Biochemist: The target is response regulator 2 from a monocot plant: MAAAATATPSVAPESGDRKAVAPPVDAVDLELELEEKHVLAVDDSSVDRAVIAKILRSSKYRVTTVDSATRALELLALGLVPDVNMIITDYWMPGMTGYELLKHVKESSALRAIPVVIMSSENVPTRISRCLEEGAEDFLLKPVRPADVSRLCSRIR

The starting design is a 72-residue minibinder: GMSEKERYLERRRASLRKRLPLIREYLKRVKDPGAAEVLMQHLEYQLEKSEKLGMPEAAAEIRRLIAEARAR

Modelled complex:
């Protein structure tokens, strides 16, 4: 076994510690459960929100659903829904659009690392380009399919 | 010394401890049923994790918060 962590396994407790080198394979299941990738899904349509949540959960994501971008941003900014690995948001929503949510997330030093994916039923090239230029990770046309989610999974930690 | 696994688990425990007071204060002020519902989703997840992390005091607090939120 390569000591992938070649960091000083010689560190015994009397002075050093063993970084153990051993990957905790039997503990990987617990770690994976605790590290479920967490998606915040934002969509004001109860039907569309349920559909995207089902697809994401079938891909083993933990999903929190929110019916407004304003509420999503408030909870994110307050740190009340931590450990979000991706935001997927509808584009058109009352009050704050998904585009405005994207901008707020990317303007925040605390949140900008979170990938944001925009969903829309409309294929408007200039709108797609603007979302990507503002830092969106991807832009998906509704209906979102399991293959779209599989592609996102390969890019999200 | 702690292993990498144990350091990871302790970070998760610390993170959960830091978030509970914030959620408690927010629940006292929230009047929007939609925001309360989002926080309920999060609390139910955190309850499960507190039990798997071996945090009985945190689990008891989370159960209390869930009960308070449902009583509205």
């Amino acid at each position: 076994m390569a000591a992938a962590a070649t960091a000083t396994p010689s560190v015994a407790p009397e002075s050093g510690d063993r970084k153990a080198v051993a990957p905790p394979v039997d503990a990987v299941d617990l770690e994976l459960e605790l590290e479920e990738k967490h998606v915040l899904a934002v969509d004001d349509s109860s039907v569309d929100r349920a559909v995207i949540a089902k697809i994401l959960r079938s891909s083993k994501y933990r999903v929190t659903t929110v019916d407004s971008a304003t509420r999503a941003l408030e909870l994110l900014a307050l740190g009340l829904v931590p450990d979000v690995n991706m935001i997927i948001t509808d584009y058109w929503m009352p009050g704050m659009t998904g585009y405005e949510l994207l901008k707020h997330v990317k303007e925040s030093s605390a949140l900008r690392a979170i990938p944001v994916v925009i969903m829309s039923s409309e294929n408007v090239p200039t709108r797609i380009s603007r979302c990507l230029e503002e830092g969106a990770e991807d832009f998906l046309l509704k209906p979102v399919r399991p293959a779209d989610v599989s592609r996102l999974c390969s890019r999200i930690r | 010394g702690m292993s990498e696994k144990e350091r990871y688990l302790e970070r998760r425990r610390a993170s959960l401890r830091k978030r509970l007071p914030l959620i408690r204060e927010y629940l006292k002020r929230v009047k929007d049923p939609g925001a309360a519902e989002v926080l309920m989703q999060h609390l139910e997840y955190q309850l499960e994790k507190s039990e798997k992390l071996g945090m009985p005091e945190a689990a008891a607090e989370i159960r209390r918060l869930i009960a308070e939120a449902r009583a509205r």

How does it sit on the target?

Structural biologist: All structures and outcomes here are model predictions, so experiments might show something different. The binder lays its first two helices against the target. From helix 1, Tyr26 rests on target Leu75, Leu78 and Leu80, and Arg19 on target Pro82. From helix 2, Val38 meets target Val66 and Leu75, while Gln41 and His42 hydrogen-bond to target Thr65 and Arg62, respectively. In the connecting loop, Asp32 forms a salt bridge with target Arg71.

Biochemist: Is mutating binder Glu37 to Lys and Lys52 to Tyr a downgrade from that baseline?

Structural biologist: Yes, a predicted downgrade. Both sit in helix 2, where Glu37 grazes target Thr65 and Lys52 pairs with target Glu33. The variant cannot be placed reliably, so the cause is unclear. The baseline stands.

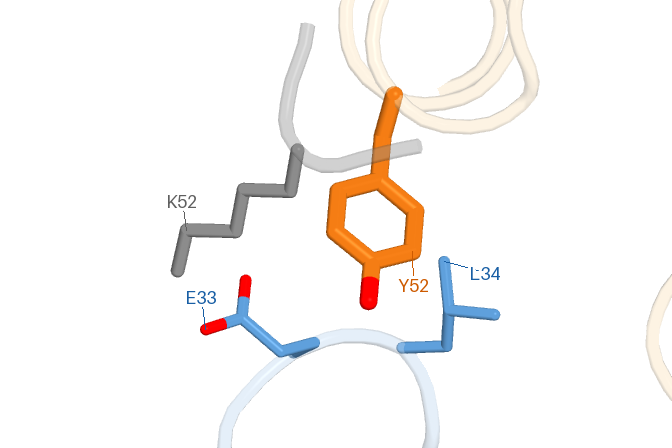
Lys52 to Tyr near target Glu33 and Leu34, with the old side chain gray, the new one orange and target residues blue. Dashes in these pictures mark polar contacts in a single prediction; some don't hold up in repeat predictions, and the text doesn't count them.

Biochemist: Would Tyr8 to Ile, Ser15 to Lys and Leu22 to Lys, all in helix 1, be worth keeping?

Structural biologist: Yes, predicted binding improves, and this becomes the baseline. The pose shifts, and Ile8 lies against target Ala27 and Glu31, whereas the tyrosine meets target Glu35. Lys15 turns an unengaged position into a salt bridge with target Asp83. Either residue at 22 only brushes target Leu78 and Leu80. The new charge pair plausibly helps, but the three effects cannot be separated.

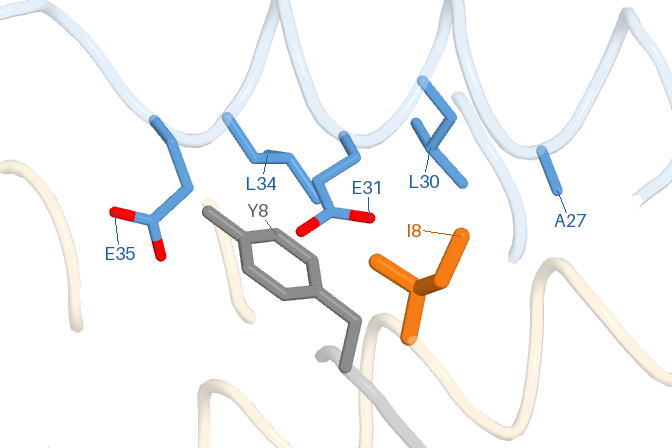
Tyr8 to Ile, with target Ala27, Leu30, Glu31, Leu34 and Glu35.

Biochemist: Should Arg11 to Lys and Leu53 to Tyr go into affinity maturation?

Structural biologist: Yes, together they seem to boost modelled binding, and both carry forward. Binder position 11 gives up a salt bridge with target Glu31. In a shifted pose, Tyr53 on helix 2 reaches target Leu32, whereas leucine has no lasting partner. The larger ring may extend the nonpolar interface.

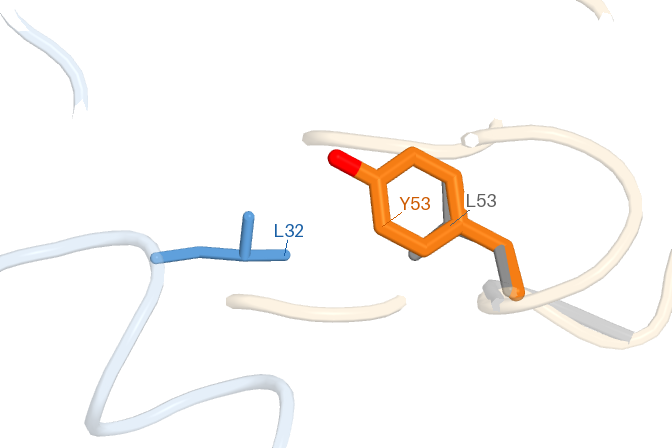
Leu53 to Tyr beside target Leu32, with the old binder overlaid on the new pose.

Biochemist: After Lys22 to Arg and Ala35 to Glu, how does the binder compare with the baseline?

Structural biologist: It is predicted to bind far worse. In the baseline, Lys22 skims target Leu80, and Ala35, early in helix 2, sits against target Arg71. Glutamate looks like a natural partner for arginine, yet no trustworthy pose emerges. The contacts do not explain why, and neither mutation stays.

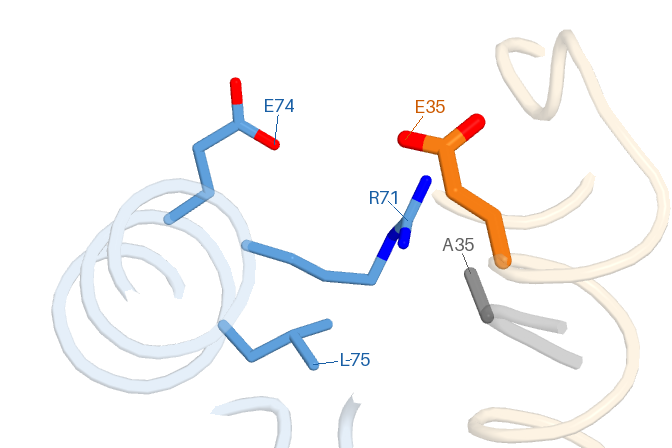
Ala35 to Glu, with target Arg71, Glu74 and Leu75.

Biochemist: Good or bad for binding: Glu37 to Leu with Val38 to Asn?

Structural biologist: Very bad, by prediction, so both are dropped. Glu37 hardly reaches target Thr65, but Val38 nestles against target Val66 and Leu75. Burying a polar amide there is probably costly, though with two mutations and no dependable pose, that is an inference.

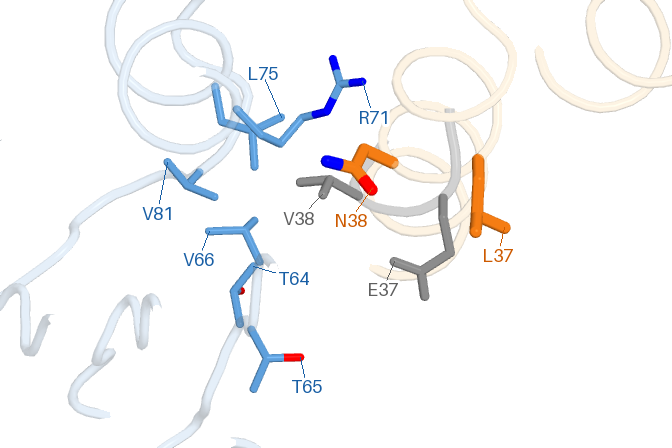
Val38 to Asn and Glu37 to Leu, near target Thr65, Val66 and Leu75.

Biochemist: Should Tyr26 to Leu with Tyr45 to Asp count as a downgrade?

Structural biologist: Yes, a large computed downgrade, and the baseline holds. Tyr26 covers target Leu75, Leu78 and Leu80, while Tyr45 on helix 2 leans on target Arg62 and hydrogen-bonds to target Glu36. The variant has no convincing placement, perhaps because two broad contact surfaces disappear at once.

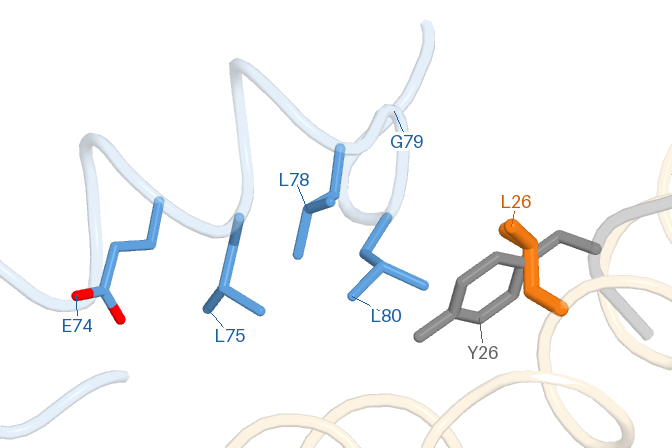
Tyr26 to Leu, near target Leu75, Leu78 and Leu80.

Biochemist: Would Tyr26 to Val with Lys49 to Val be worth adopting?

Structural biologist: No, predicted binding declines sharply. This step removes the ring from the same target leucines, along with the salt bridge from binder Lys49 to target Glu36. Valine may be too short to span that patch, but the new pose is uncertain and either mutation could be responsible.

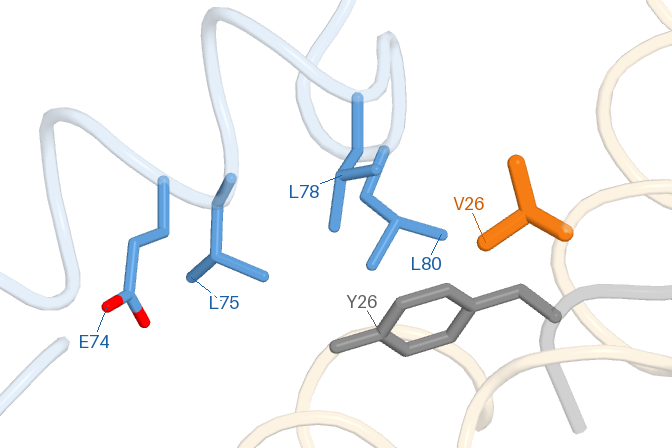
Tyr26 to Val, with target Glu74, Leu75, Leu78 and Leu80.

Biochemist: Do Arg19 to Asp and Ala35 to Ile belong in affinity maturation?

Structural biologist: They are optional, since computed binding seems unaffected, and the baseline stays. The pose is different, however. Binder position 19 leaves target Pro82 and Asp83 for Val47, and position 35 leaves target Arg71 for the nonpolar Val51, Ile55 and Pro146. A similar result on another surface says little about what the original site tolerates.

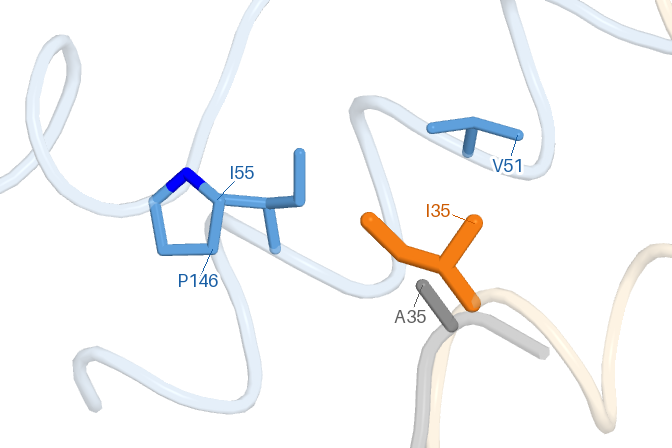
Ala35 to Ile by target Val51, Ile55 and Pro146, with the old binder overlaid on the new pose.

Biochemist: How does the binder compare after Tyr26 to His and Tyr53 to Phe?

Structural biologist: It is expected to bind comparably, so both tyrosines remain. As the pose shifts, His26 keeps only Leu80 of the three target leucines, and the ring at binder position 53 moves from target Leu32 to Leu34. Both replacements are aromatic, which may be why they are tolerated.

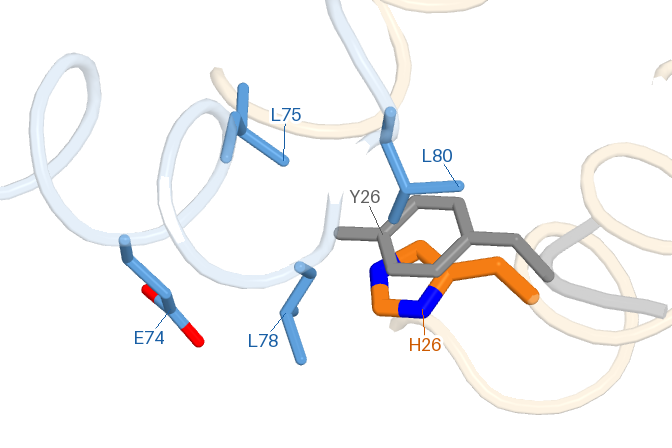
Tyr26 to His, with target Glu74, Leu75, Leu78 and Leu80.

Biochemist: Is Glu4 to Arg with Tyr53 to Leu good or bad?

Structural biologist: Bad for predicted binding, and neither is kept. Arg4, at a previously unengaged spot in helix 1, gains a salt bridge with target Glu33, but Leu53 loses the ring's contact with target Leu32. That fits a preference for an aromatic at 53, although the mutation is not isolated.

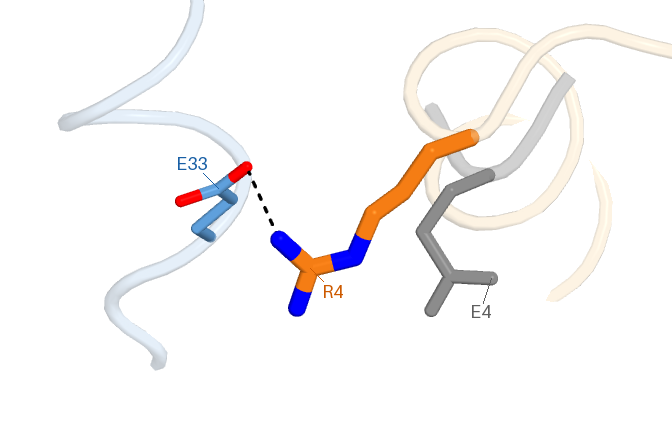
Glu4 to Arg beside target Glu33.

Biochemist: Is His42 to Leu, on its own, a downgrade?

Structural biologist: No, a predicted upgrade, and the new baseline. Midway along helix 2, histidine hydrogen-bonds to target Arg62 and touches target Pro82. Leucine instead settles against target Leu80 and Val81, suggesting that nonpolar packing is worth more here than the hydrogen bond. The pose also adjusts: among other changes, binder Ile8 gains target Leu34, while binder Arg19 trades its salt bridge with target Asp83 for a hydrogen bond to the backbone of target Gly79.

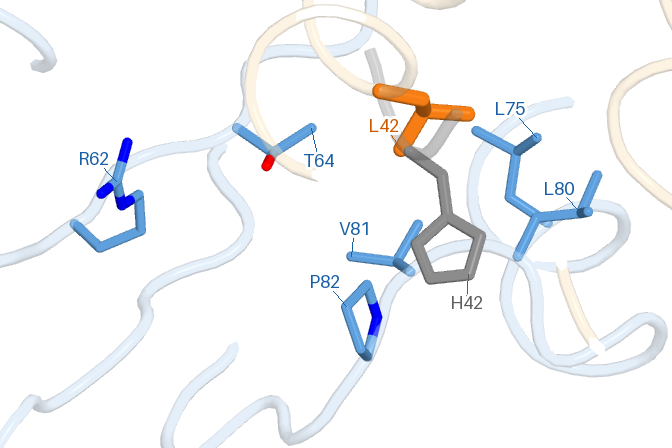
His42 to Leu, near target Arg62, Leu80, Val81 and Pro82.

Biochemist: Would Leu42 to Ala be worth keeping?

Structural biologist: No, modelled binding falls steeply, so leucine stays. Alanine loses target Val81 and scarcely reaches target Leu80, and binder Tyr45 loses contact with target His38. Being nonpolar is apparently not enough; the side chain must also fill the space.

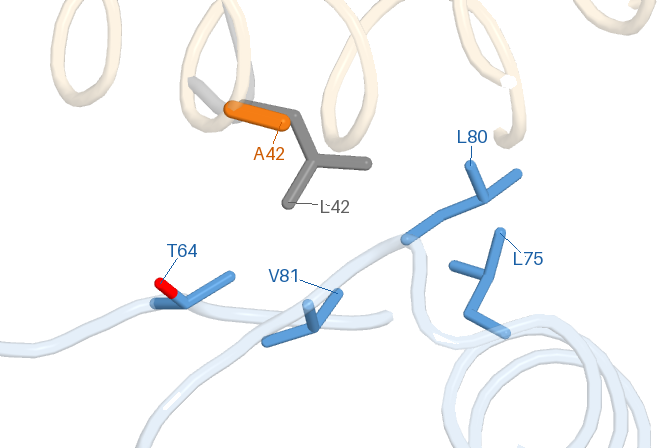
Leu42 to Ala, with target Thr64, Leu75, Leu80 and Val81.

Biochemist: Should Arg19 to Leu and Ile23 to Trp go into affinity maturation?

Structural biologist: Yes, the pair seems to strengthen predicted binding and joins the baseline. Leu19 keeps target Pro82 but gives up target Gly79 and Leu80. One helical turn along, where isoleucine only grazes target Leu80, Trp23 covers target Leu80 and Pro82 and hydrogen-bonds to the Leu80 backbone. A broad ring with an NH donor plausibly suits this loop, though the credit is shared. In the shifted pose, binder Ala35 gains target Arg71 and Leu75, while binder Arg12 and Arg29 lose salt bridges.

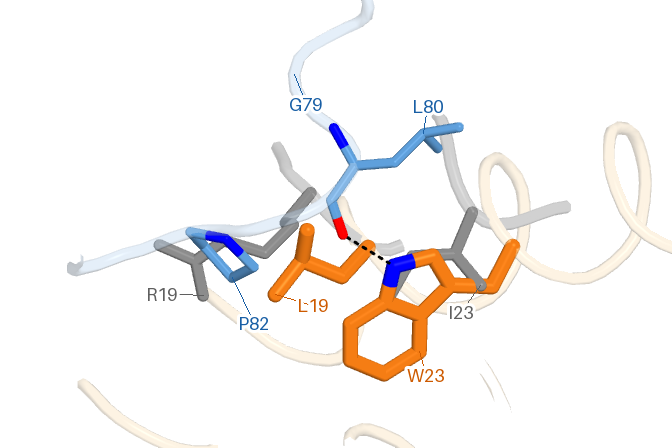
Arg19 to Leu and Ile23 to Trp, with target Gly79, Leu80 and Pro82.

Biochemist: Following Lys5 to Arg, Arg13 to Leu and Pro56 to Ala, how does binding compare?

Structural biologist: It is computed to be comparable, and the baseline is unchanged. Lys5 rests on target Asp26, which Arg5 merely brushes. Binder position 13 has no steady partner either way, and position 56 in helix 3 loses only a glancing contact with target Asp17. These positions look peripheral.

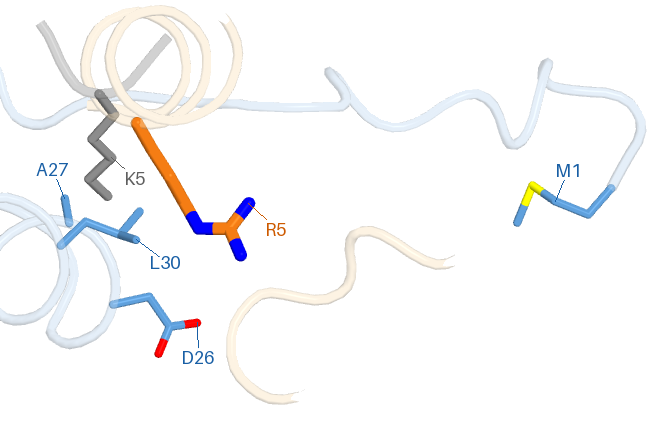
Lys5 to Arg, with target Met1, Asp26, Ala27 and Leu30.

Biochemist: Good or bad: Ala35 to Ser with Leu42 to His?

Structural biologist: Very bad in the predictions, so neither stays. Ser35 hydrogen-bonds to target Arg71 but loses target Leu75. His42 returns to target Arg62 and Pro82, abandoning leucine's contacts with target Thr64 and Val81, and binder Trp23 loses target Pro82. Both mutations trade nonpolar packing for a hydrogen bond. The earlier single mutation implicates histidine; serine's share is unknown.

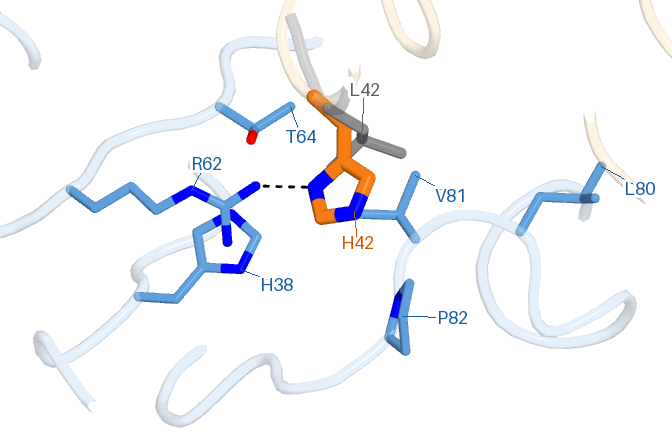
Leu42 to His, near target Arg62, Thr64, Val81 and Pro82.

Biochemist: Is Glu6 to Asn with Lys52 to Glu a downgrade?

Structural biologist: No, essentially a lateral move in predicted binding, and it is not adopted. Binder position 6 lets go of target Met1, and position 52 loses its salt bridge with target Glu33. Since even reversing the charge is tolerated, that bridge seems dispensable.

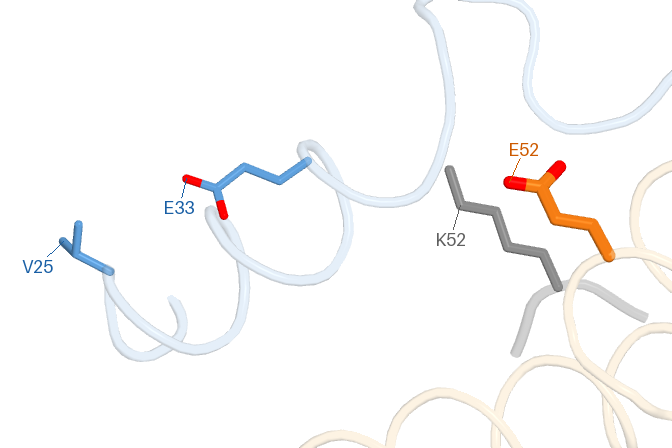
Lys52 to Glu, with target Val25 and Glu33.

Biochemist: Would Ile8 to Val with Lys52 to Ile be worth keeping?

Structural biologist: Not especially; modelled binding barely changes, and the baseline stands. The shorter Val8 loses target Leu30 and Leu34, and Ile52 cannot pair with target Glu33. Neither contact appears essential.

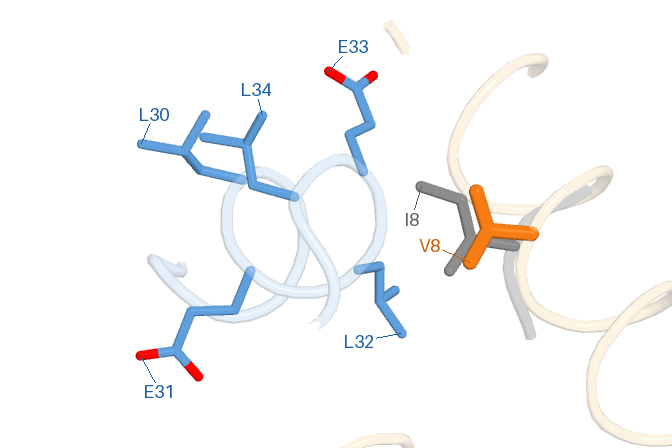
Ile8 to Val, near target Leu30, Glu33 and Leu34.

Biochemist: Which design is best overall?

Structural biologist: This one, predicted to bind far better than the start: GMSEKERILEKRRAKLRKLLPKWREYLKRVKDPGAAEVLMQLLEYQLEKSEKYGMPEAAAEIRRLIAEARAR

It carries Tyr8 to Ile, Arg11 to Lys, Ser15 to Lys, Arg19 to Leu, Leu22 to Lys, Ile23 to Trp, His42 to Leu and Leu53 to Tyr, and its interface is modelled with confidence.

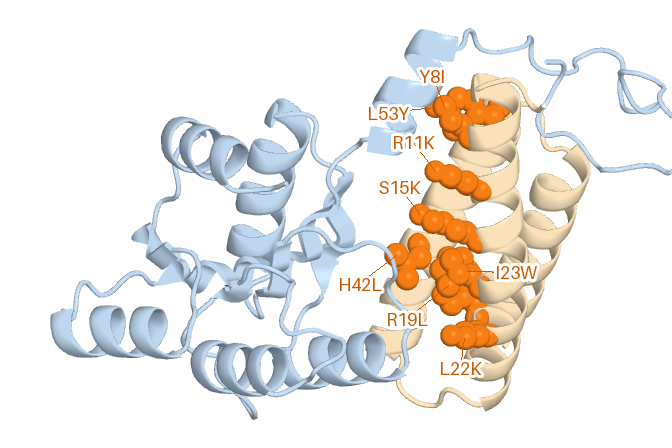
The final complex, with the target pale blue, the binder pale orange and side chains that differ from the start as orange spheres.

Biochemist: What does this target want from a binder?

Structural biologist: The predictions favor nonpolar coverage of target Val66, Leu75, Leu78 and the Leu80 to Pro82 loop. The clearest case is leucine at binder position 42. Combined mutations also support Trp23 with Leu19, a nonpolar Val38, and aromatic rings at 26 and 53, the latter ending up against target Val25, Leu30 and Glu33. Around that core, binder Lys15, Asp32, Gln41 and Tyr45 make polar contacts with target Asp83, Arg71, Thr65 and Glu36, respectively, though none is tested alone.

The predictions argue against alanine or histidine at binder position 42 and, less directly, against leucine or valine at 26, leucine at 53, and polar residues at 35 or 38. Above all, they disfavor giving up central packing to gain a hydrogen bond.